# Designing a nanobody against an ArnR1-like winged helix-turn-helix domain

The surface this nanobody covers is built from helices near the two ends of the target's chain, together with its C-terminal tail. It mixes hydrophobic side chains with lysines, asparagines and a glutamate. The target is an ArnR1-like winged helix-turn-helix domain-containing protein from Geoglobus ahangari.

Target sequence: MLSGNALKVLNLINENVNEFEKLRKSTRLPEKILSGIIEELKNGEFIVEEGNSYKITKKGIEELKKLKI

Starting nanobody (VHH): QVQLVESGGGLVQAGGSLRLSCAASGSSLIILIMGWYRQAPGKQREVVATSLSRTILEYADSVKGRFTISRDNDKNTVDLQMNNLKPEDTADYYCRALDLDTSGDGVYYWGQGTQVTVSS

Predicted starting complex, target first:
Amino acid sequence: MLSGNALKVLNLINENVNEFEKLRKSTRLPEKILSGIIEELKNGEFIVEEGNSYKITKKGIEELKKLKI
Amino acid sequence: QVQLVESGGGLVQAGGSLRLSCAASGSSLIILIMGWYRQAPGKQREVVATSLSRTILEYADSVKGRFTISRDNDKNTVDLQMNNLKPEDTADYYCRALDLDTSGDGVYYWGQGTQVTVSS
Repeated sequence: MLSGNALKVLNLINENVNEFEKLRKSTRLPEKILSGIIEELKNGEFIVEEGNSYKITKKGIEELKKLKI
Repeated sequence: QVQLVESGGGLVQAGGSLRLSCAASGSSLIILIMGWYRQAPGKQREVVATSLSRTILEYADSVKGRFTISRDNDKNTVDLQMNNLKPEDTADYYCRALDLDTSGDGVYYWGQGTQVTVSS
């Protein structure tokens, strides 16, 4: 199960906030923390890196859909 | 602490439209899920529509094709456009949000509600 901050970052990538600097501004997370989250998401195959940006995978979308209110 | 304030309710004739808005305020950086519930007199509160992202949206079957949820992450708002309203849509409408703290624990919030009355 992804952490809360990882889920927030994953959702932002799904909404095309998909470059590191844009993610830093949107999340206000320290660079070191955000880098760790990105590695977690890549290692879990929830995102892939394409050039200077990230793209959510099918696995990533399915992970977001598990969240309910 | 997040506070949710609904607006846009009122009286409308059947077939008409209303747009509800919910604004979130407080110290939260990012609210993960926002959505709308409703409660008609004598009935249980039910989910109407939820938004995890602008593209991951879910609707109750009774409102599909008539209601549209939309989200503005810059304003921390979630709107519900209600078209082709029917008398059975009459209810108190409540905004709900899920925020995740830094440890990943969820915190749920409710608004105070806004009344929608659809006359025949």

None of these binders has been made or tested, so every structure and outcome is computed. Numbering runs sequentially along each chain and follows no antibody scheme. Every swap is in the binder and is made on the best design so far.

## 1. L29A and L98F

Are L29A and L98F harmful or helpful to the complex? Neither; the prediction is roughly neutral. The swaps shorten a CDR1 side chain and make a CDR3 one aromatic, but the binder cannot be placed reliably on the target with or without them. The starting design stays.

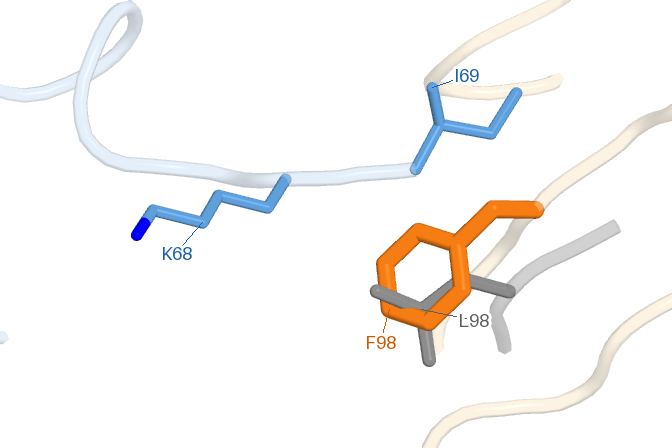
L98F near the target's Lys68 and Ile69, with the old side chain gray, the new one orange and target residues blue. Each close-up shows one of several predicted models, with close polar atoms joined by dashes; the text follows the consensus of the predictions, so the two can differ.

## 2. S53G

Is the S53G variant a stronger or a weaker binder than the starting design? A stronger one, by prediction. The binder now settles into a definite position, with Gly53 in CDR2 just brushing the target's Asn11 and Glu15. Such light contact explains little, but glycine may let the loop bend or approach in a way serine cannot. This becomes the best design so far.

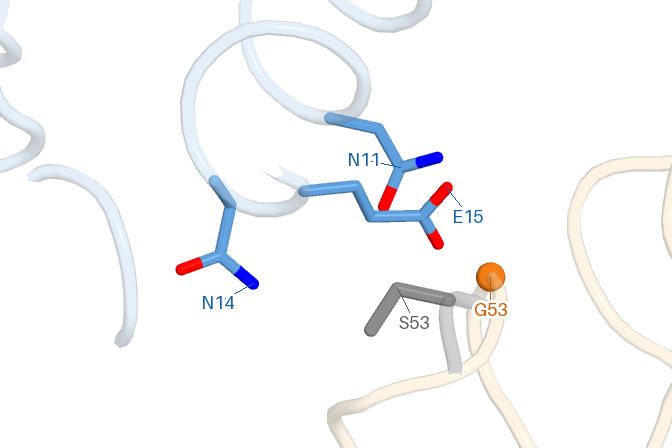
S53G with the target's Asn11, Asn14 and Glu15.

## 3. L52M and G53R

Relative to the best design so far, does the variant with L52M and G53R bind more tightly or more loosely? Far more loosely, the model predicts. Leu52 in CDR2 rests against the target's Asn11, Leu64 and Leu67, next to Gly53. With a flexible methionine and a bulky arginine in their places, no dependable complex emerges. Either could be responsible, and both are dropped.

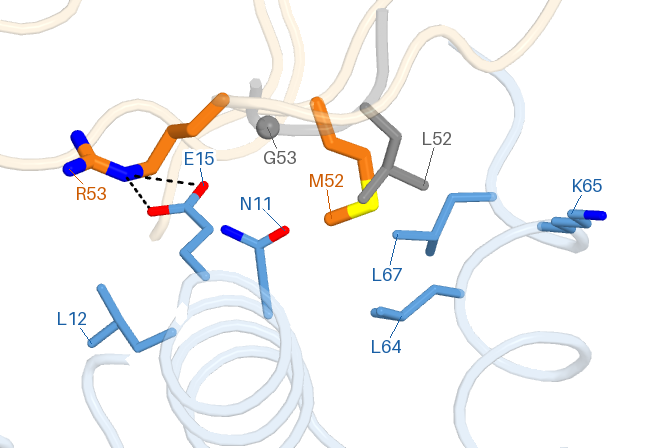
L52M and G53R among the target's Asn11, Leu12, Glu15, Leu64, Lys65 and Leu67.

## 4. L52I and G53A

Is the variant with L52I and G53A an upgrade or a downgrade for binding? A large predicted downgrade. Isoleucine only moves leucine's branch, and alanine adds just a methyl group, yet the binder again loses its defined position. The fit near the target's Asn11 seems exacting, though the two effects cannot be separated. Leu52 and Gly53 stay.

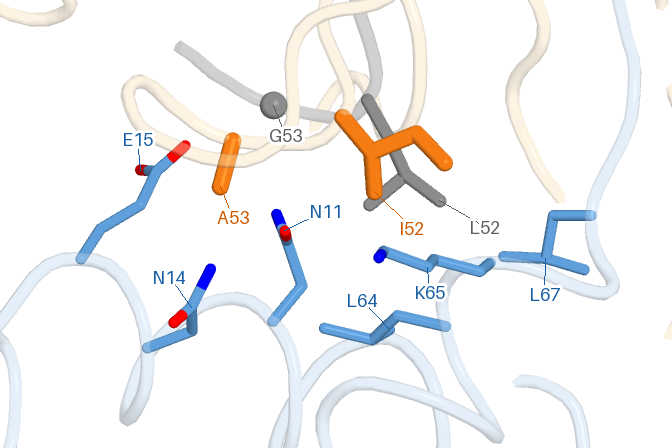
L52I and G53A among the target's Asn11, Asn14, Glu15, Leu64, Lys65 and Leu67.

## 5. T55L and L100I

What do T55L and L100I do to the bound state? They stabilise it in the model. In CDR2, Thr55 hydrogen-bonds to the target's Asn14, whereas Leu55 lies against both Asn14 and Glu15. In CDR3, Leu100 touches the target's Gly4 and Leu7, whereas Ile100 touches Gly4 and Lys8 and forms a backbone hydrogen bond to that lysine. The binder's Ile30 also gains contact with Lys8.

Polar side chains have carbon stems that a hydrophobic partner can cover, which may explain the gain. Both swaps are carried forward, with neither credited alone.

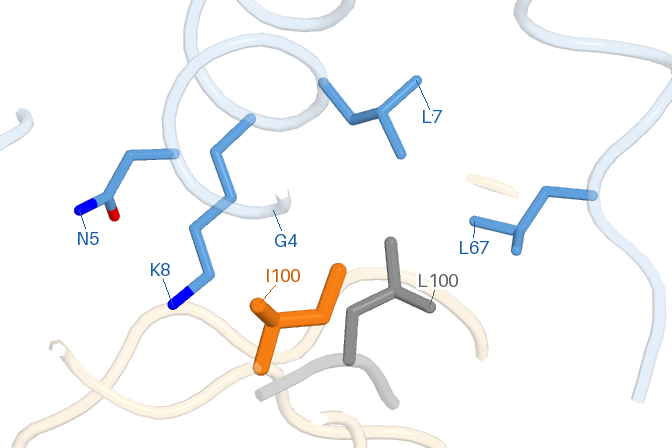
L100I with the target's Gly4, Asn5, Leu7, Lys8 and Leu67.

## 6. I33W

Does I33W harm or help the complex? It is predicted to harm it. Ile33 in CDR1 nestles against the target's Leu67 and Ile69, while tryptophan reaches only Ile69. The binder's Ile30 also leaves the target's Lys8, and its Arg96 loses a hydrogen bond to the Ile69 backbone. The large ring probably does not fit, so Ile33 stays.

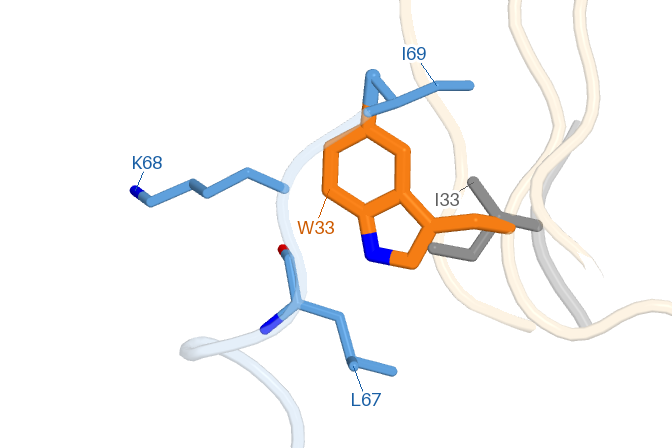
I33W beside the target's Leu67, Lys68 and Ile69.

## 7. L55R and I100L

Do L55R and I100L make a stronger binder or a weaker one? A much weaker one is predicted. Leu55 covers the target's Asn14 and Glu15, and Ile100 holds Gly4 and Lys8, but the variant has no trustworthy binding position. Arginine might have paired with Glu15, yet suspicion falls on it because an earlier design docks with Leu100. Neither swap is kept.

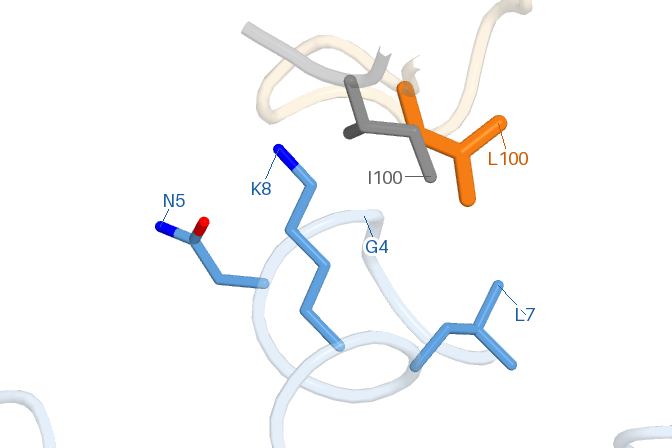
I100L with the target's Gly4, Asn5, Leu7 and Lys8.

## 8. I30F and E58Q

With I30F and E58Q, is binding tighter or looser? Tighter, by prediction. Phe30 in CDR1 gives up isoleucine's backbone hydrogen bond to the target's Lys8, but still leans on that residue and extends to Leu12. In CDR2, Glu58 forms a salt bridge with the target's Lys68, while the neutral Gln58 only grazes Lys65.

The binder also gains a backbone hydrogen bond from Asp101 to Lys8 and a hydrogen bond from Tyr108 to the Lys68 backbone, while losing the one from Arg96 to Ile69. The ring's wider hydrophobic cover may help, though the swaps come together. Both enter the best design so far.

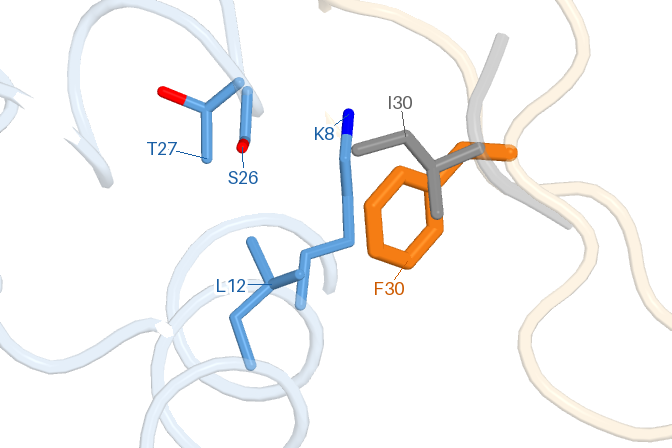
I30F with the target's Lys8, Leu12, Ser26 and Thr27.

## 9. S103G and Y108H

Do the CDR3 swaps S103G and Y108H upgrade or downgrade binding? The model calls them a downgrade. Glycine loses Ser103's faint contact with the target's Asn5. His108 still touches the target's Ile69 but lacks tyrosine's hydrogen bond to the Lys68 backbone, perhaps because it is shorter. The binder's Leu98 gains Ile69, but Phe30 leaves Leu12 and Asp101 loses its bond to Lys8. The variant is set aside.

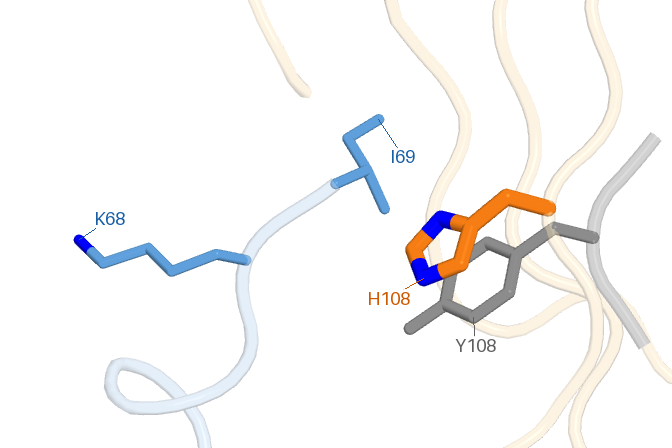
Y108H beside the target's Lys68 and Ile69.

## 10. T102P and G106E

How does the bound state respond to T102P and G106E in CDR3? It is destabilised in the prediction. Thr102 makes a backbone hydrogen bond to the target's Asn5, whereas proline, which stiffens a loop and has no backbone NH, makes no lasting contact. Position 106 stays clear of the target either way. The binder's Arg96 and Leu98 gain contacts with the target's Ile69, but the hydrogen bonds from Asp101 and Tyr108 disappear. Both swaps are dropped.

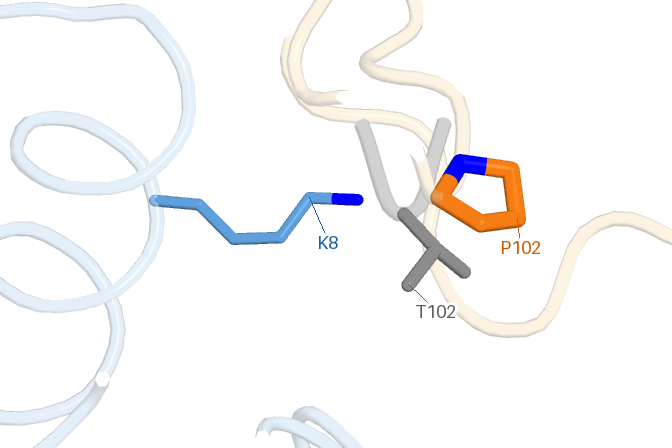
T102P near the target's Lys8.

## 11. R54T and Q58L

Are R54T and Q58L helpful or harmful? Harmful, as modelled. Thr54 in CDR2 keeps arginine's packing and backbone hydrogen bond with the target's Glu15, and even adds a hydrogen bond. However, the binder's framework Asn73 loses its own bond to Glu15, Leu58 lacks glutamine's light touch on Lys65, and Tyr108 comes off Ile69. The local gain appears to be outweighed, and neither swap is kept.

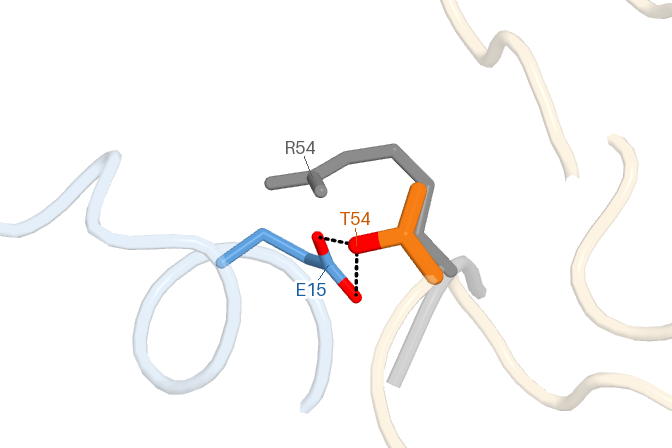
R54T beside the target's Glu15.

## 12. Q58L and Y108H

Which describes the variant with Q58L and Y108H, stronger or weaker? Weaker, according to the model. The binder shifts, and Leu58 skims the target's Lys68 and Ile69 instead of Lys65. His108 keeps neither of tyrosine's contacts with the tail, framework Tyr37 lets go of Ile69, and Ile100 no longer rests on Lys8. New salt bridges from Arg54 to the target's Glu15 and from Asp99 to its Lys8 apparently cannot compensate. The best design so far stands.

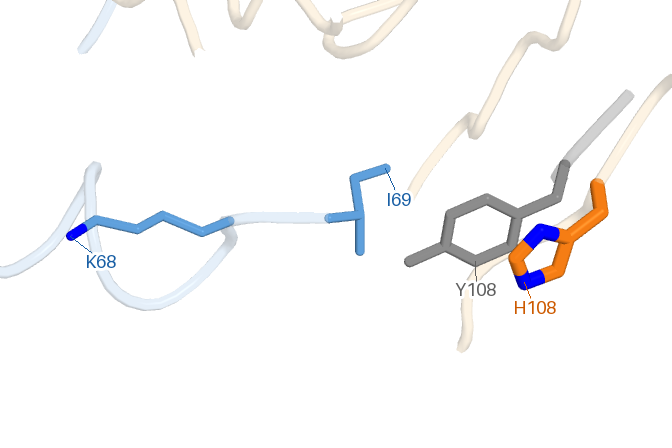
Y108H with the target's Lys68 and Ile69.

## 13. L52D and D101E

Is the variant with L52D and D101E a tighter or a looser binder? A far looser one in the prediction, with no reliable placement on the target. Aspartate puts a charge where Leu52 meets the target's Leu64 and Leu67, which is probably costly. Glutamate lengthens a residue whose backbone bonds to the target's Lys8, and may also contribute. Both are discarded.

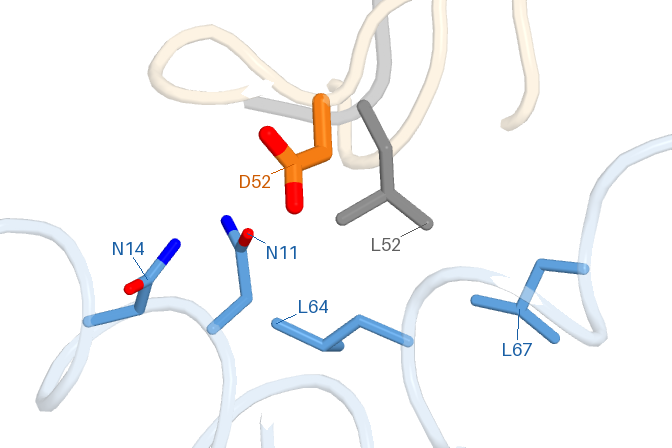
L52D among the target's Asn11, Asn14, Leu64 and Leu67.

## 14. F30L

For binding, is F30L an upgrade or a downgrade? A predicted downgrade. Leucine forms a backbone hydrogen bond to the target's Lys8 but loses the ring's packing against Lys8 and Leu12. The binder's Ile100 and Asp101 also lose contacts with Lys8, while Asp99 gains a salt bridge there and Arg96 and Leu98 gain contacts with Ile69. This single swap suggests that the aromatic ring's reach matters, and Phe30 stays.

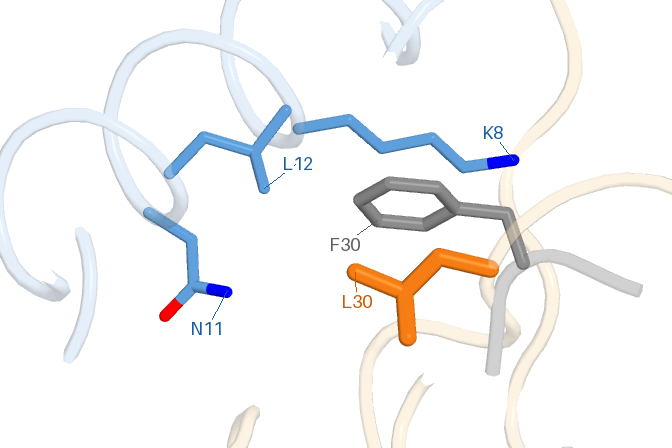
F30L with the target's Lys8, Asn11 and Leu12.

## 15. G35E and Y108W

What is the impact of G35E and Y108W on the bound state? The model finds it destabilised. Gly35 in CDR1 lies just within reach of the target's Ile69, and Tyr108 holds both Ile69 and the Lys68 backbone. Neither replacement keeps a stable contact, and the binder's Ile33 and Tyr37 lose Ile69 too. Added bulk or charge may displace the tail. Neither swap is kept.

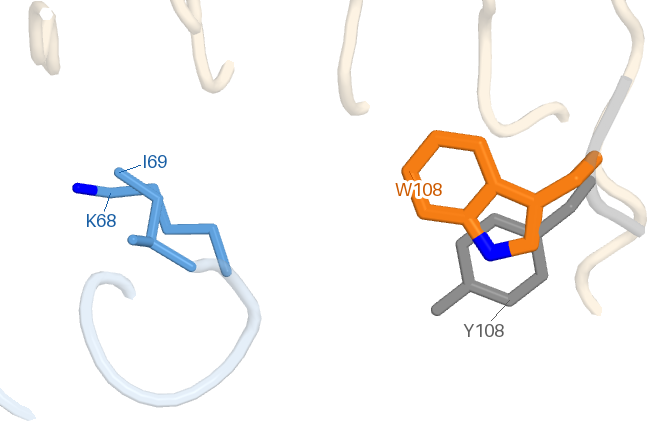
Y108W beside the target's Lys68 and Ile69.

## 16. L55Y and I100Y

Do L55Y and I100Y help or harm the complex? They are predicted to harm it greatly. Tyr55 keeps the target's Glu15 but loses Asn14. Tyr100 keeps Gly4 but trades packing against Lys8 for a backbone hydrogen bond. The binder's Asp101 and Tyr108 lose their hydrogen bonds, while Leu32 and Asp99 gain contacts with Lys8 and Gln58 bonds to the Lys65 backbone. The rings may be too large, though the contacts do not explain so steep a fall. Both are dropped.

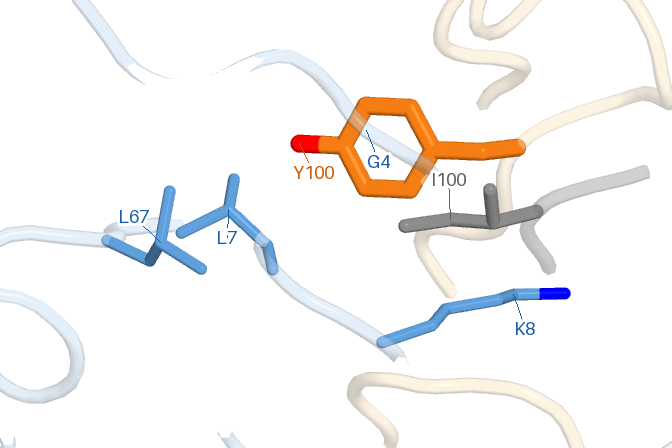
I100Y with the target's Gly4, Leu7, Lys8 and Leu67.

## 17. I33V

Is the I33V variant a stronger binder or a weaker one? Neither; it is predicted to bind about equally. Valine keeps isoleucine's contacts with the target's Leu67 and Ile69. The binder's Leu98 now meets both, and Arg96 hydrogen-bonds to the Ile69 backbone. A slightly smaller branched side chain seems to be tolerated, but with no clear gain Ile33 stays.

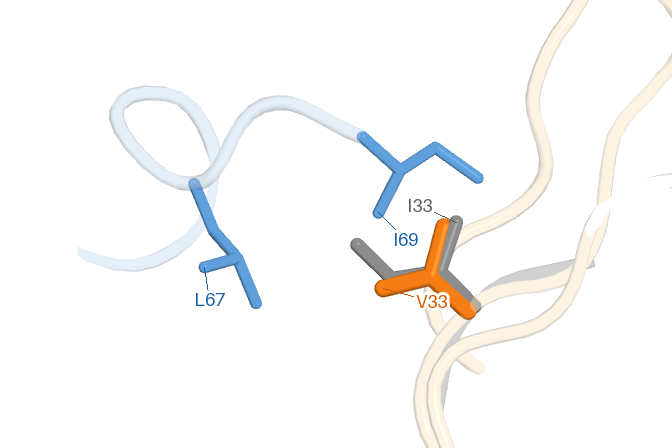
I33V beside the target's Leu67 and Ile69.

## What does this target want from a binder?

The best design overall is variant 8, which carries I30F, S53G, T55L, E58Q and L100I. It is predicted to bind far better than the starting design, although its modelled interface is only moderately certain.

Final sequence: QVQLVESGGGLVQAGGSLRLSCAASGSSLFILIMGWYRQAPGKQREVVATSLGRLILQYADSVKGRFTISRDNDKNTVDLQMNNLKPEDTADYYCRALDIDTSGDGVYYWGQGTQVTVSS

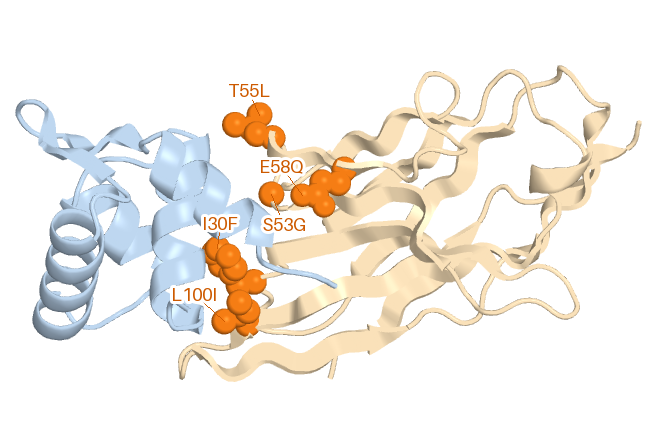
The whole final complex, with the target pale blue, the binder pale orange and side chains that differ from the start as orange spheres.

Around the target's Gly4, Asn5, Lys8 and Leu12, the predictions favor an aromatic Phe30, a branched Ile100, and backbone hydrogen bonds from Asp101 and Thr102. Near the target's Asn11, Asn14, Glu15, Leu64 and Leu67, they favor Leu52, a side-chain-free Gly53 and a hydrophobic Leu55, supported by Leu32, Arg54, Ile56 and Asn73. At the target's tail, they favor a compact isoleucine or valine at binder position 33, with Tyr37, Thr50 and Arg96 gathered around Ile69 and Tyr108 reaching the Lys68 backbone.

The predictions argue against tryptophan at position 33 and leucine at 30. Variants that replace Leu52, Gly53, Leu55 or Tyr108 also fare worse, although paired swaps leave the individual blame uncertain. Extra salt bridges or hydrogen bonds do not ensure better predicted binding, and the model appears to favor keeping close packing on both the target's Lys8 and its Ile69.